# Fitting a nanobody to a PaaI family thioesterase

How does a binder grip a surface that is polar in one place and greasy in the next? This site on a PaaI family thioesterase from Sphingomonadaceae has a helix ending in acid and amide groups, loops bearing charges of both signs, and strands that display hydrophobic side chains. Polar groups need partners to replace the water they lose on binding, while hydrophobic ones need a matching shape.

The target sequence: MIRLPPYGEALGIEPIRDEHSRLVLKLPFGNHVSGRPGFLHGGAIAGLLEIAGIMSLYDQLGEDDRPQVKPITVTTDFMRNGFPKMTYAAGIITRSGRRMANVESFAWQDDESKPIAASRMNLLLVRK

The starting nanobody, our binder: QVQLQESGGGLVQPGGSLRLSCIASGRTFDINSMGWFRQVPGKERTFVSGIYWGSGKTYYVNSVKGRFTISRDRAKNTVYLQMNSLKPEDTAVYYCAARLYGERGLYWGQGTQVTVSS

Residues are numbered sequentially along each chain, without an antibody numbering scheme. All structures and binding effects here are computed estimates that only experiments could confirm.

In the starting model, the binder's CDR2 loop meets the target around Asp59 and Gln60, and CDR3 lies against the target strand carrying Ile92 to Thr94. The binder's framework residues Phe37 and Phe47 rest on target His20 and Ser21. Each design is compared with the parent, meaning the best sequence so far.

## S55T+G102R+L106A

What happens to predicted binding with S55T+G102R+L106A? It drops sharply, and the model cannot place the binder reliably.

In the parent, CDR2's Ser55 hydrogen-bonds to the backbone of target Gln60 and touches target Leu61. In CDR3, Gly102 makes a backbone-to-backbone hydrogen bond with target Ile93, and Leu106 leans on target His20. Arginine could crowd that backbone pairing and alanine offers less surface, but the three effects cannot be separated.

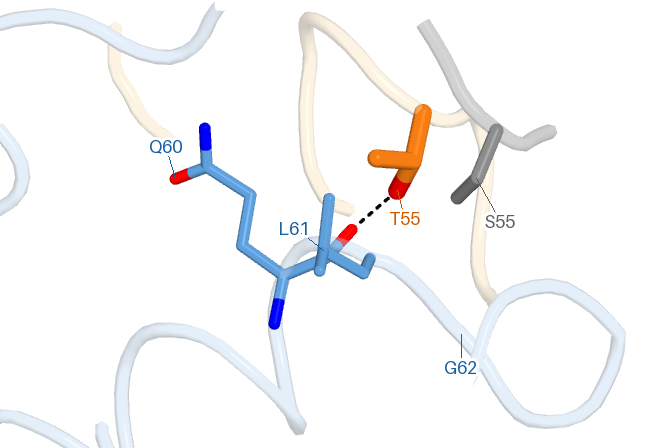
S55T beside target Gln60, Leu61 and Gly62, with the old side chain gray, the new one orange and target residues blue. Here and below, any dashes link polar atoms that lie close in one sampled model; only those that persist from model to model count as bonds in the text.

## Y52R

Is the Y52R variant predicted to bind better or worse than the parent? Much worse, with no dependable binding mode.

Tyr52 in CDR2 hydrogen-bonds to target Asp59 and lies against both that residue and Gln60. Arginine might seem a natural partner for an aspartate, but its flexible chain probably cannot reproduce a flat ring with a precisely placed hydroxyl.

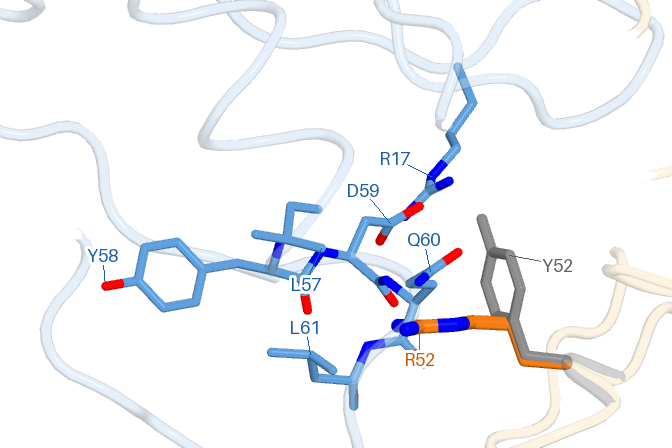
Y52R laid onto the parent's pose, near target Asp59 and Gln60.

## S55G

Does S55G enhance predicted binding? No, it greatly diminishes it, and the binder's position becomes uncertain.

Glycine removes the side chain that sits by the backbone of target Gln60 and against Leu61. Losing the serine hydroxyl is a plausible cause, as is the extra flexibility glycine gives CDR2.

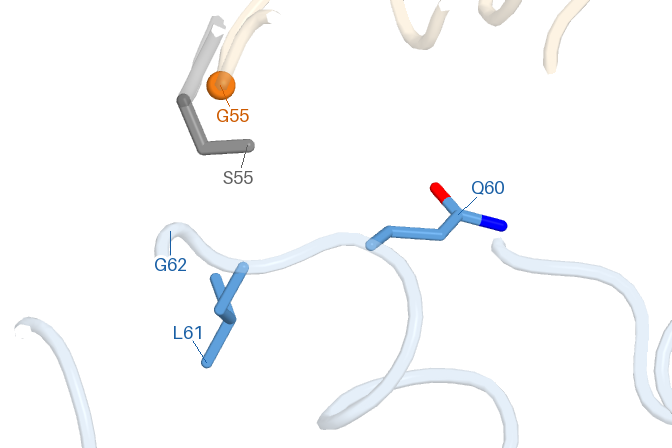
S55G with target Gln60, Leu61 and Gly62.

## S55E

How does S55E affect modelled binding? The impact is strongly negative, and no convincing complex emerges.

Glutamate is longer than serine and, when charged, cannot donate a hydrogen bond. It likely suits neither the backbone of target Gln60 nor the hydrophobic Leu61 next door. The parent keeps Ser55.

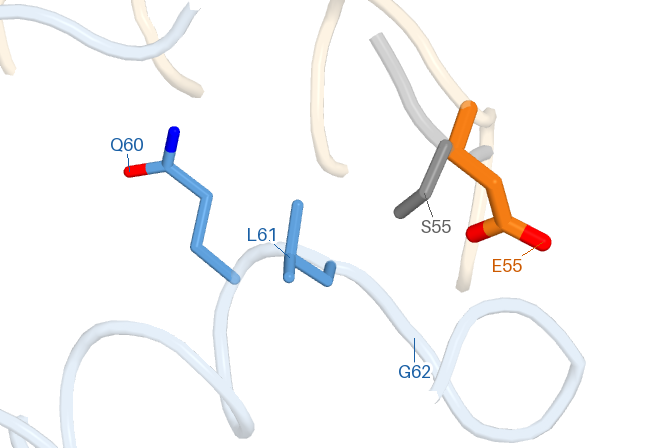
S55E next to target Gln60, Leu61 and Gly62.

## Y59T+Y101L+R104F

Would swapping the parent for Y59T+Y101L+R104F improve predicted binding? No, it is a major setback that leaves the docking unresolved.

The binder's Tyr59, in CDR2, hydrogen-bonds to target Arg17 and Asp59. In CDR3, Tyr101 covers target Ile93 and Thr94, while Arg104 rests on target Ile92 and Phe106. Leucine and phenylalanine look reasonable for those hydrophobic neighbors, but three contacts change shape at once, so no single mutation can be blamed.

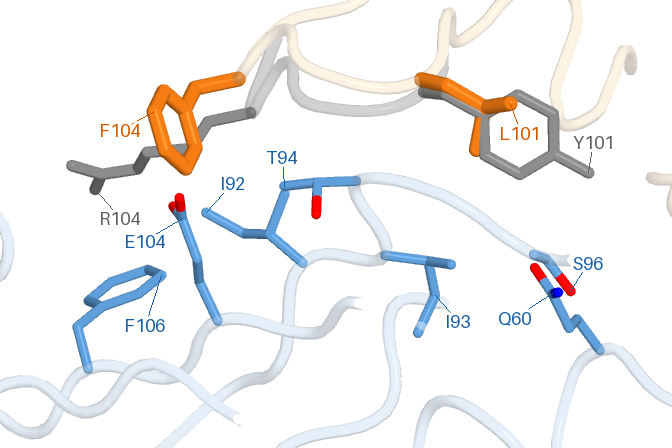
R104F and Y101L laid onto the parent's pose, by target Ile92, Ile93, Thr94 and Phe106.

## S55N

Say we put S55N into the binder: is that a predicted gain, a loss or no real change? A large loss, with no trustworthy placement on the target.

Asparagine can donate a hydrogen bond, but its amide is bulkier and reaches farther than serine's hydroxyl. With glycine and glutamate also faring badly, the spot beside target Gln60 and Leu61 seems to need a particular geometry as well as polarity.

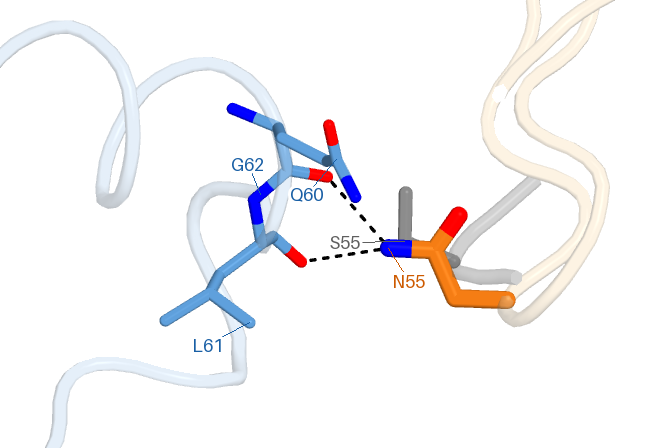
S55N alongside target Gln60, Leu61 and Gly62.

## Y101M

What does introducing Y101M do to predicted binding? It increases it, and this design becomes the parent.

In CDR3, the tyrosine ring sits against target Ile93 and Thr94, whereas methionine only grazes those residues and Arg95. A slim, flexible side chain may let the loop settle more comfortably along the strand. That is a guess, since the lighter contacts do not themselves explain the gain.

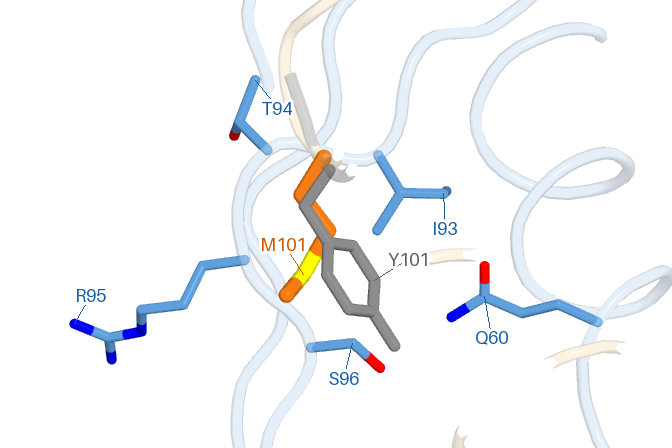
Y101M near target Ile93, Thr94 and Arg95.

## Y52E+Y59A+L106N

Should Y52E+Y59A+L106N bind better or worse than the new parent? The prediction is far worse, without a settled pose.

Glutamate replaces the binder's Tyr52 right beside target Asp59, where two acids could repel. Alanine cannot make Tyr59's hydrogen bonds to target Arg17 and Asp59, and asparagine puts a polar group where Leu106 meets target His20. Any or all of these could contribute.

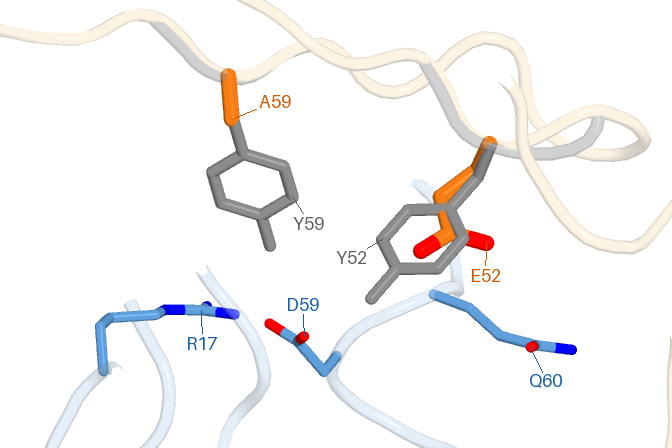
Y52E and Y59A laid onto the parent's pose, with target Arg17, Asp59 and Gln60.

## Y59D

Is modelled binding enhanced by Y59D? No, it is diminished.

The binder's Tyr59 lies against target Arg17 and hydrogen-bonds to it, as well as to the side chain and backbone of target Asp59. The shorter aspartate gives all of that up and just brushes target Ser21. The binder's Lys57 gains a salt bridge to target Asp59, but that apparently does not cover the loss.

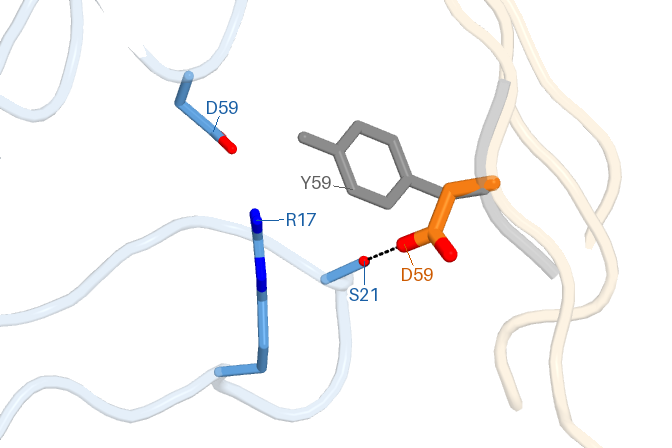
Y59D among target Arg17, Ser21 and Asp59.

## S55K+Y59N+E103A

What is the expected impact of S55K+Y59N+E103A on binding? Heavily negative, and the model finds no clear way to dock the binder.

Lysine puts a long, charged chain where the binder's Ser55 meets target Gln60. Asparagine is probably too short for Tyr59's hydrogen bonds, and alanine replaces CDR3's Glu103, which only skims target Ile92. Earlier designs make position 55 a suspect, though this one does not isolate it.

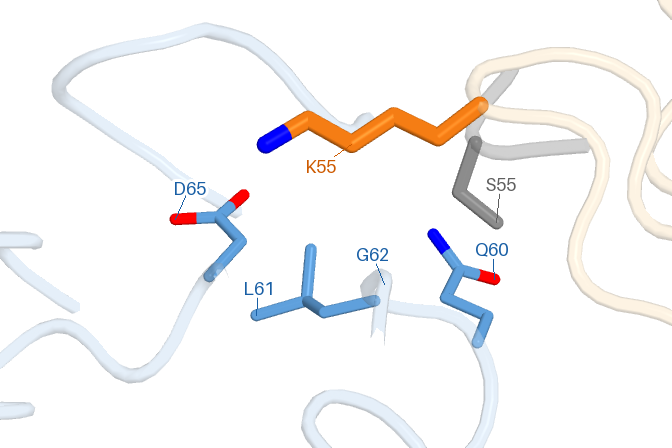
S55K laid onto the parent's pose, near target Gln60, Leu61, Gly62 and Asp65.

## N32Y+S55Y+Y59N

Would N32Y+S55Y+Y59N be a predicted improvement on the parent? No, it is a severe setback, with the binder's placement left in doubt.

In this parent, CDR1's Asn32 hydrogen-bonds to target Gln60, whose backbone also engages the binder's Ser55. Two tyrosines in their place could crowd the end of the target helix. Y59N also removes the ring that reaches target Arg17, so the cause may be shared.

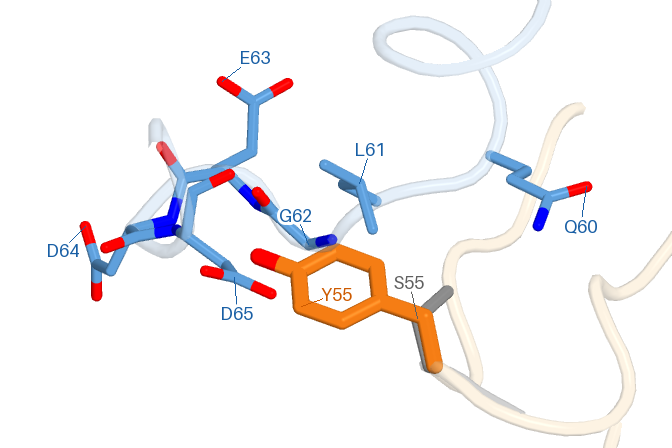
S55Y laid onto the parent's pose, beside the target stretch from Gln60 to Asp65.

## F29S+G54D+Y59D

Suppose we build in F29S+G54D+Y59D: does the model show a gain, a loss or no real change? A gain, and all three mutations join Y101M in the parent.

The binder's position 59 again gives up tyrosine's hydrogen bonds, but this time its aspartate forms one with target Ser21. The salt bridge from binder Lys57 to target Asp59 also reappears. Neither position 29 in CDR1 nor position 54 in CDR2 makes lasting contact with the target, before or after.

Since Y59D alone is predicted to weaken binding, one or both companions seem to matter, perhaps by adjusting the shape of the loops. The contacts do not reveal which.

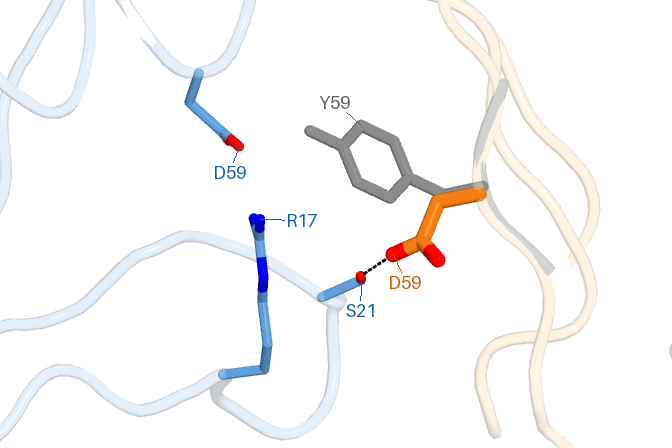
Y59D with target Arg17, Ser21 and Asp59.

## Y52L

If Y52L goes into this parent, what happens to predicted binding? It falls steeply, and no reliable complex forms in the model.

Leucine is hydrophobic, but it has neither the hydroxyl that binds target Asp59 nor the flat face that covers Asp59 and Gln60. Together with Y52R, this suggests that the binder's position 52 depends on tyrosine's combination of shape and hydrogen bonding.

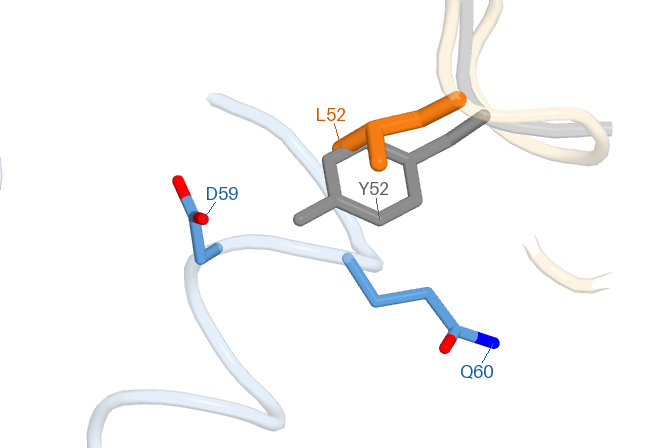
Y52L facing target Asp59 and Gln60.

## L106S

Does the L106S variant come out better or worse than the parent in predicted binding? Worse.

The binder's Leu106 rests on target His20, while serine makes no consistent contact. Framework Phe47 now touches His20, but the binder's Met101 loses the contact it has with target Thr94 in this parent. Leucine may therefore both cover the histidine and help hold CDR3 in place.

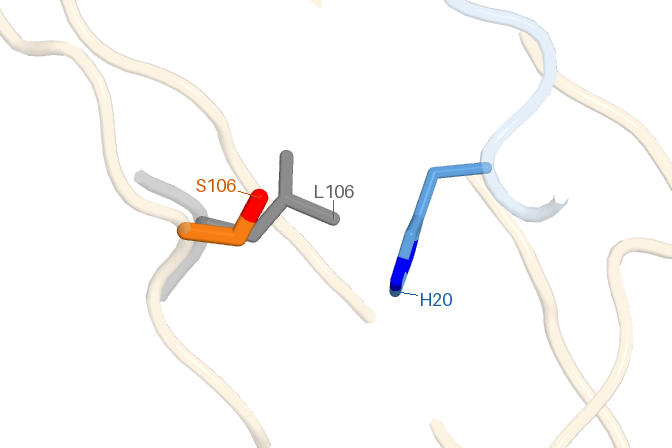
L106S near target His20.

## S55T+D59Y+M101L

Does S55T+D59Y+M101L strengthen binding in the model? No, it weakens it greatly.

The binder's Thr55 keeps serine's contacts with target Gln60 and Leu61, and Leu101 touches target Ile93 as well as Thr94. The restored Tyr59 trades the hydrogen bond to target Ser21 for bonds to target Asp59, while binder Lys57 loses its salt bridge to that aspartate. The lost bridge may matter, but these otherwise reasonable contacts do not account for so large a drop.

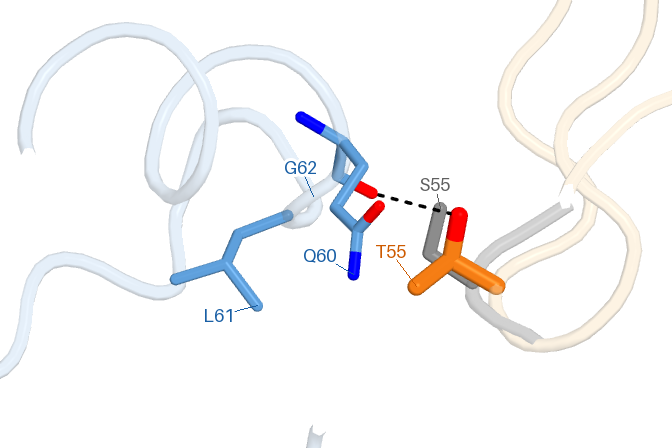
S55T by target Gln60, Leu61 and Gly62.

## Y52R+K57R+M101K

How does Y52R+K57R+M101K bear on expected binding? Very negatively, leaving no credible docked structure.

Y52R removes the ring on target Asp59 and Gln60, and already fares badly alone in the starting design. K57R keeps a positive charge but reshapes a side chain that pairs with target Asp59 and sits near the like-charged target Arg66. M101K puts a charge where methionine meets target Thr94. The separate effects of those two are unknown.

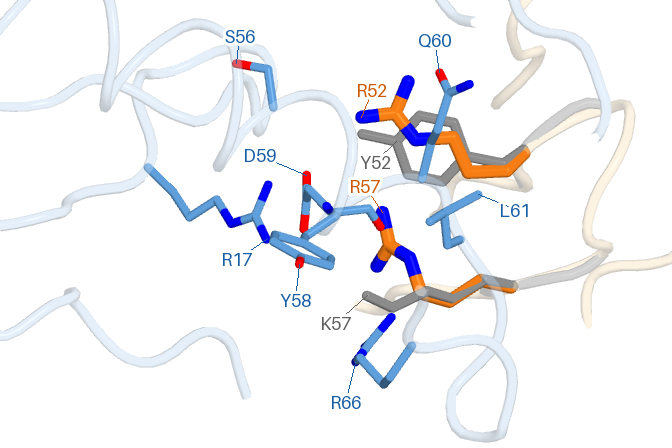
K57R and Y52R laid onto the parent's pose, around target Asp59, Gln60 and Arg66.

## What this target wants

The best design is F29S+G54D+Y59D+Y101M, which has a confidently modelled interface and is predicted to bind far better than the starting nanobody.

Its sequence: QVQLQESGGGLVQPGGSLRLSCIASGRTSDINSMGWFRQVPGKERTFVSGIYWDSGKTDYVNSVKGRFTISRDRAKNTVYLQMNSLKPEDTAVYYCAARLMGERGLYWGQGTQVTVSS

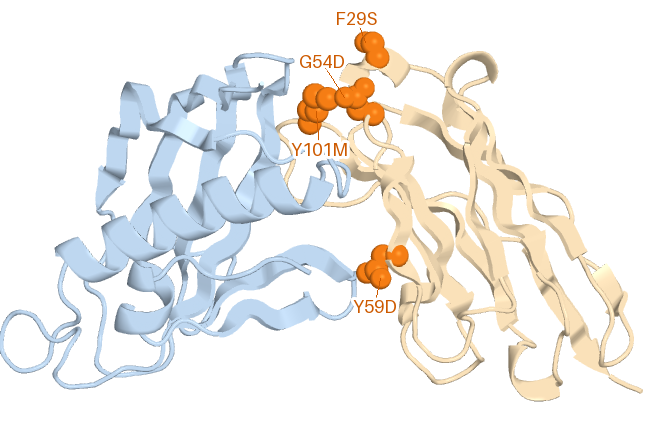
The whole final complex, with the target pale blue, the binder pale orange and the side chains that differ from the start as orange spheres.

At the end of the target helix, the predictions favor precise polar contacts. The binder's Tyr52 supplies a ring and hydroxyl for target Asp59 and Gln60, and its small Ser55 meets the Gln60 backbone. Binder Asn32 adds a hydrogen bond to Gln60, and Lys57 a salt bridge to target Asp59. Aspartate at binder position 59 reaches target Ser21, but is favored only in the company of F29S+G54D.

Along the target strands, the predictions prefer methionine to tyrosine at binder position 101, against Thr94. The binder's Gly102 pairs with the backbone of target Ile93, and its Arg104 lies on target Ile92 and Phe106, though neither is tested alone. Target His20 and Ser21 are covered by hydrophobic side chains from the binder's Leu106, Phe37 and Phe47.

The changes to avoid, by these predictions, are replacing the binder's Tyr52, removing or enlarging its Ser55 side chain, and making Leu106 small and polar.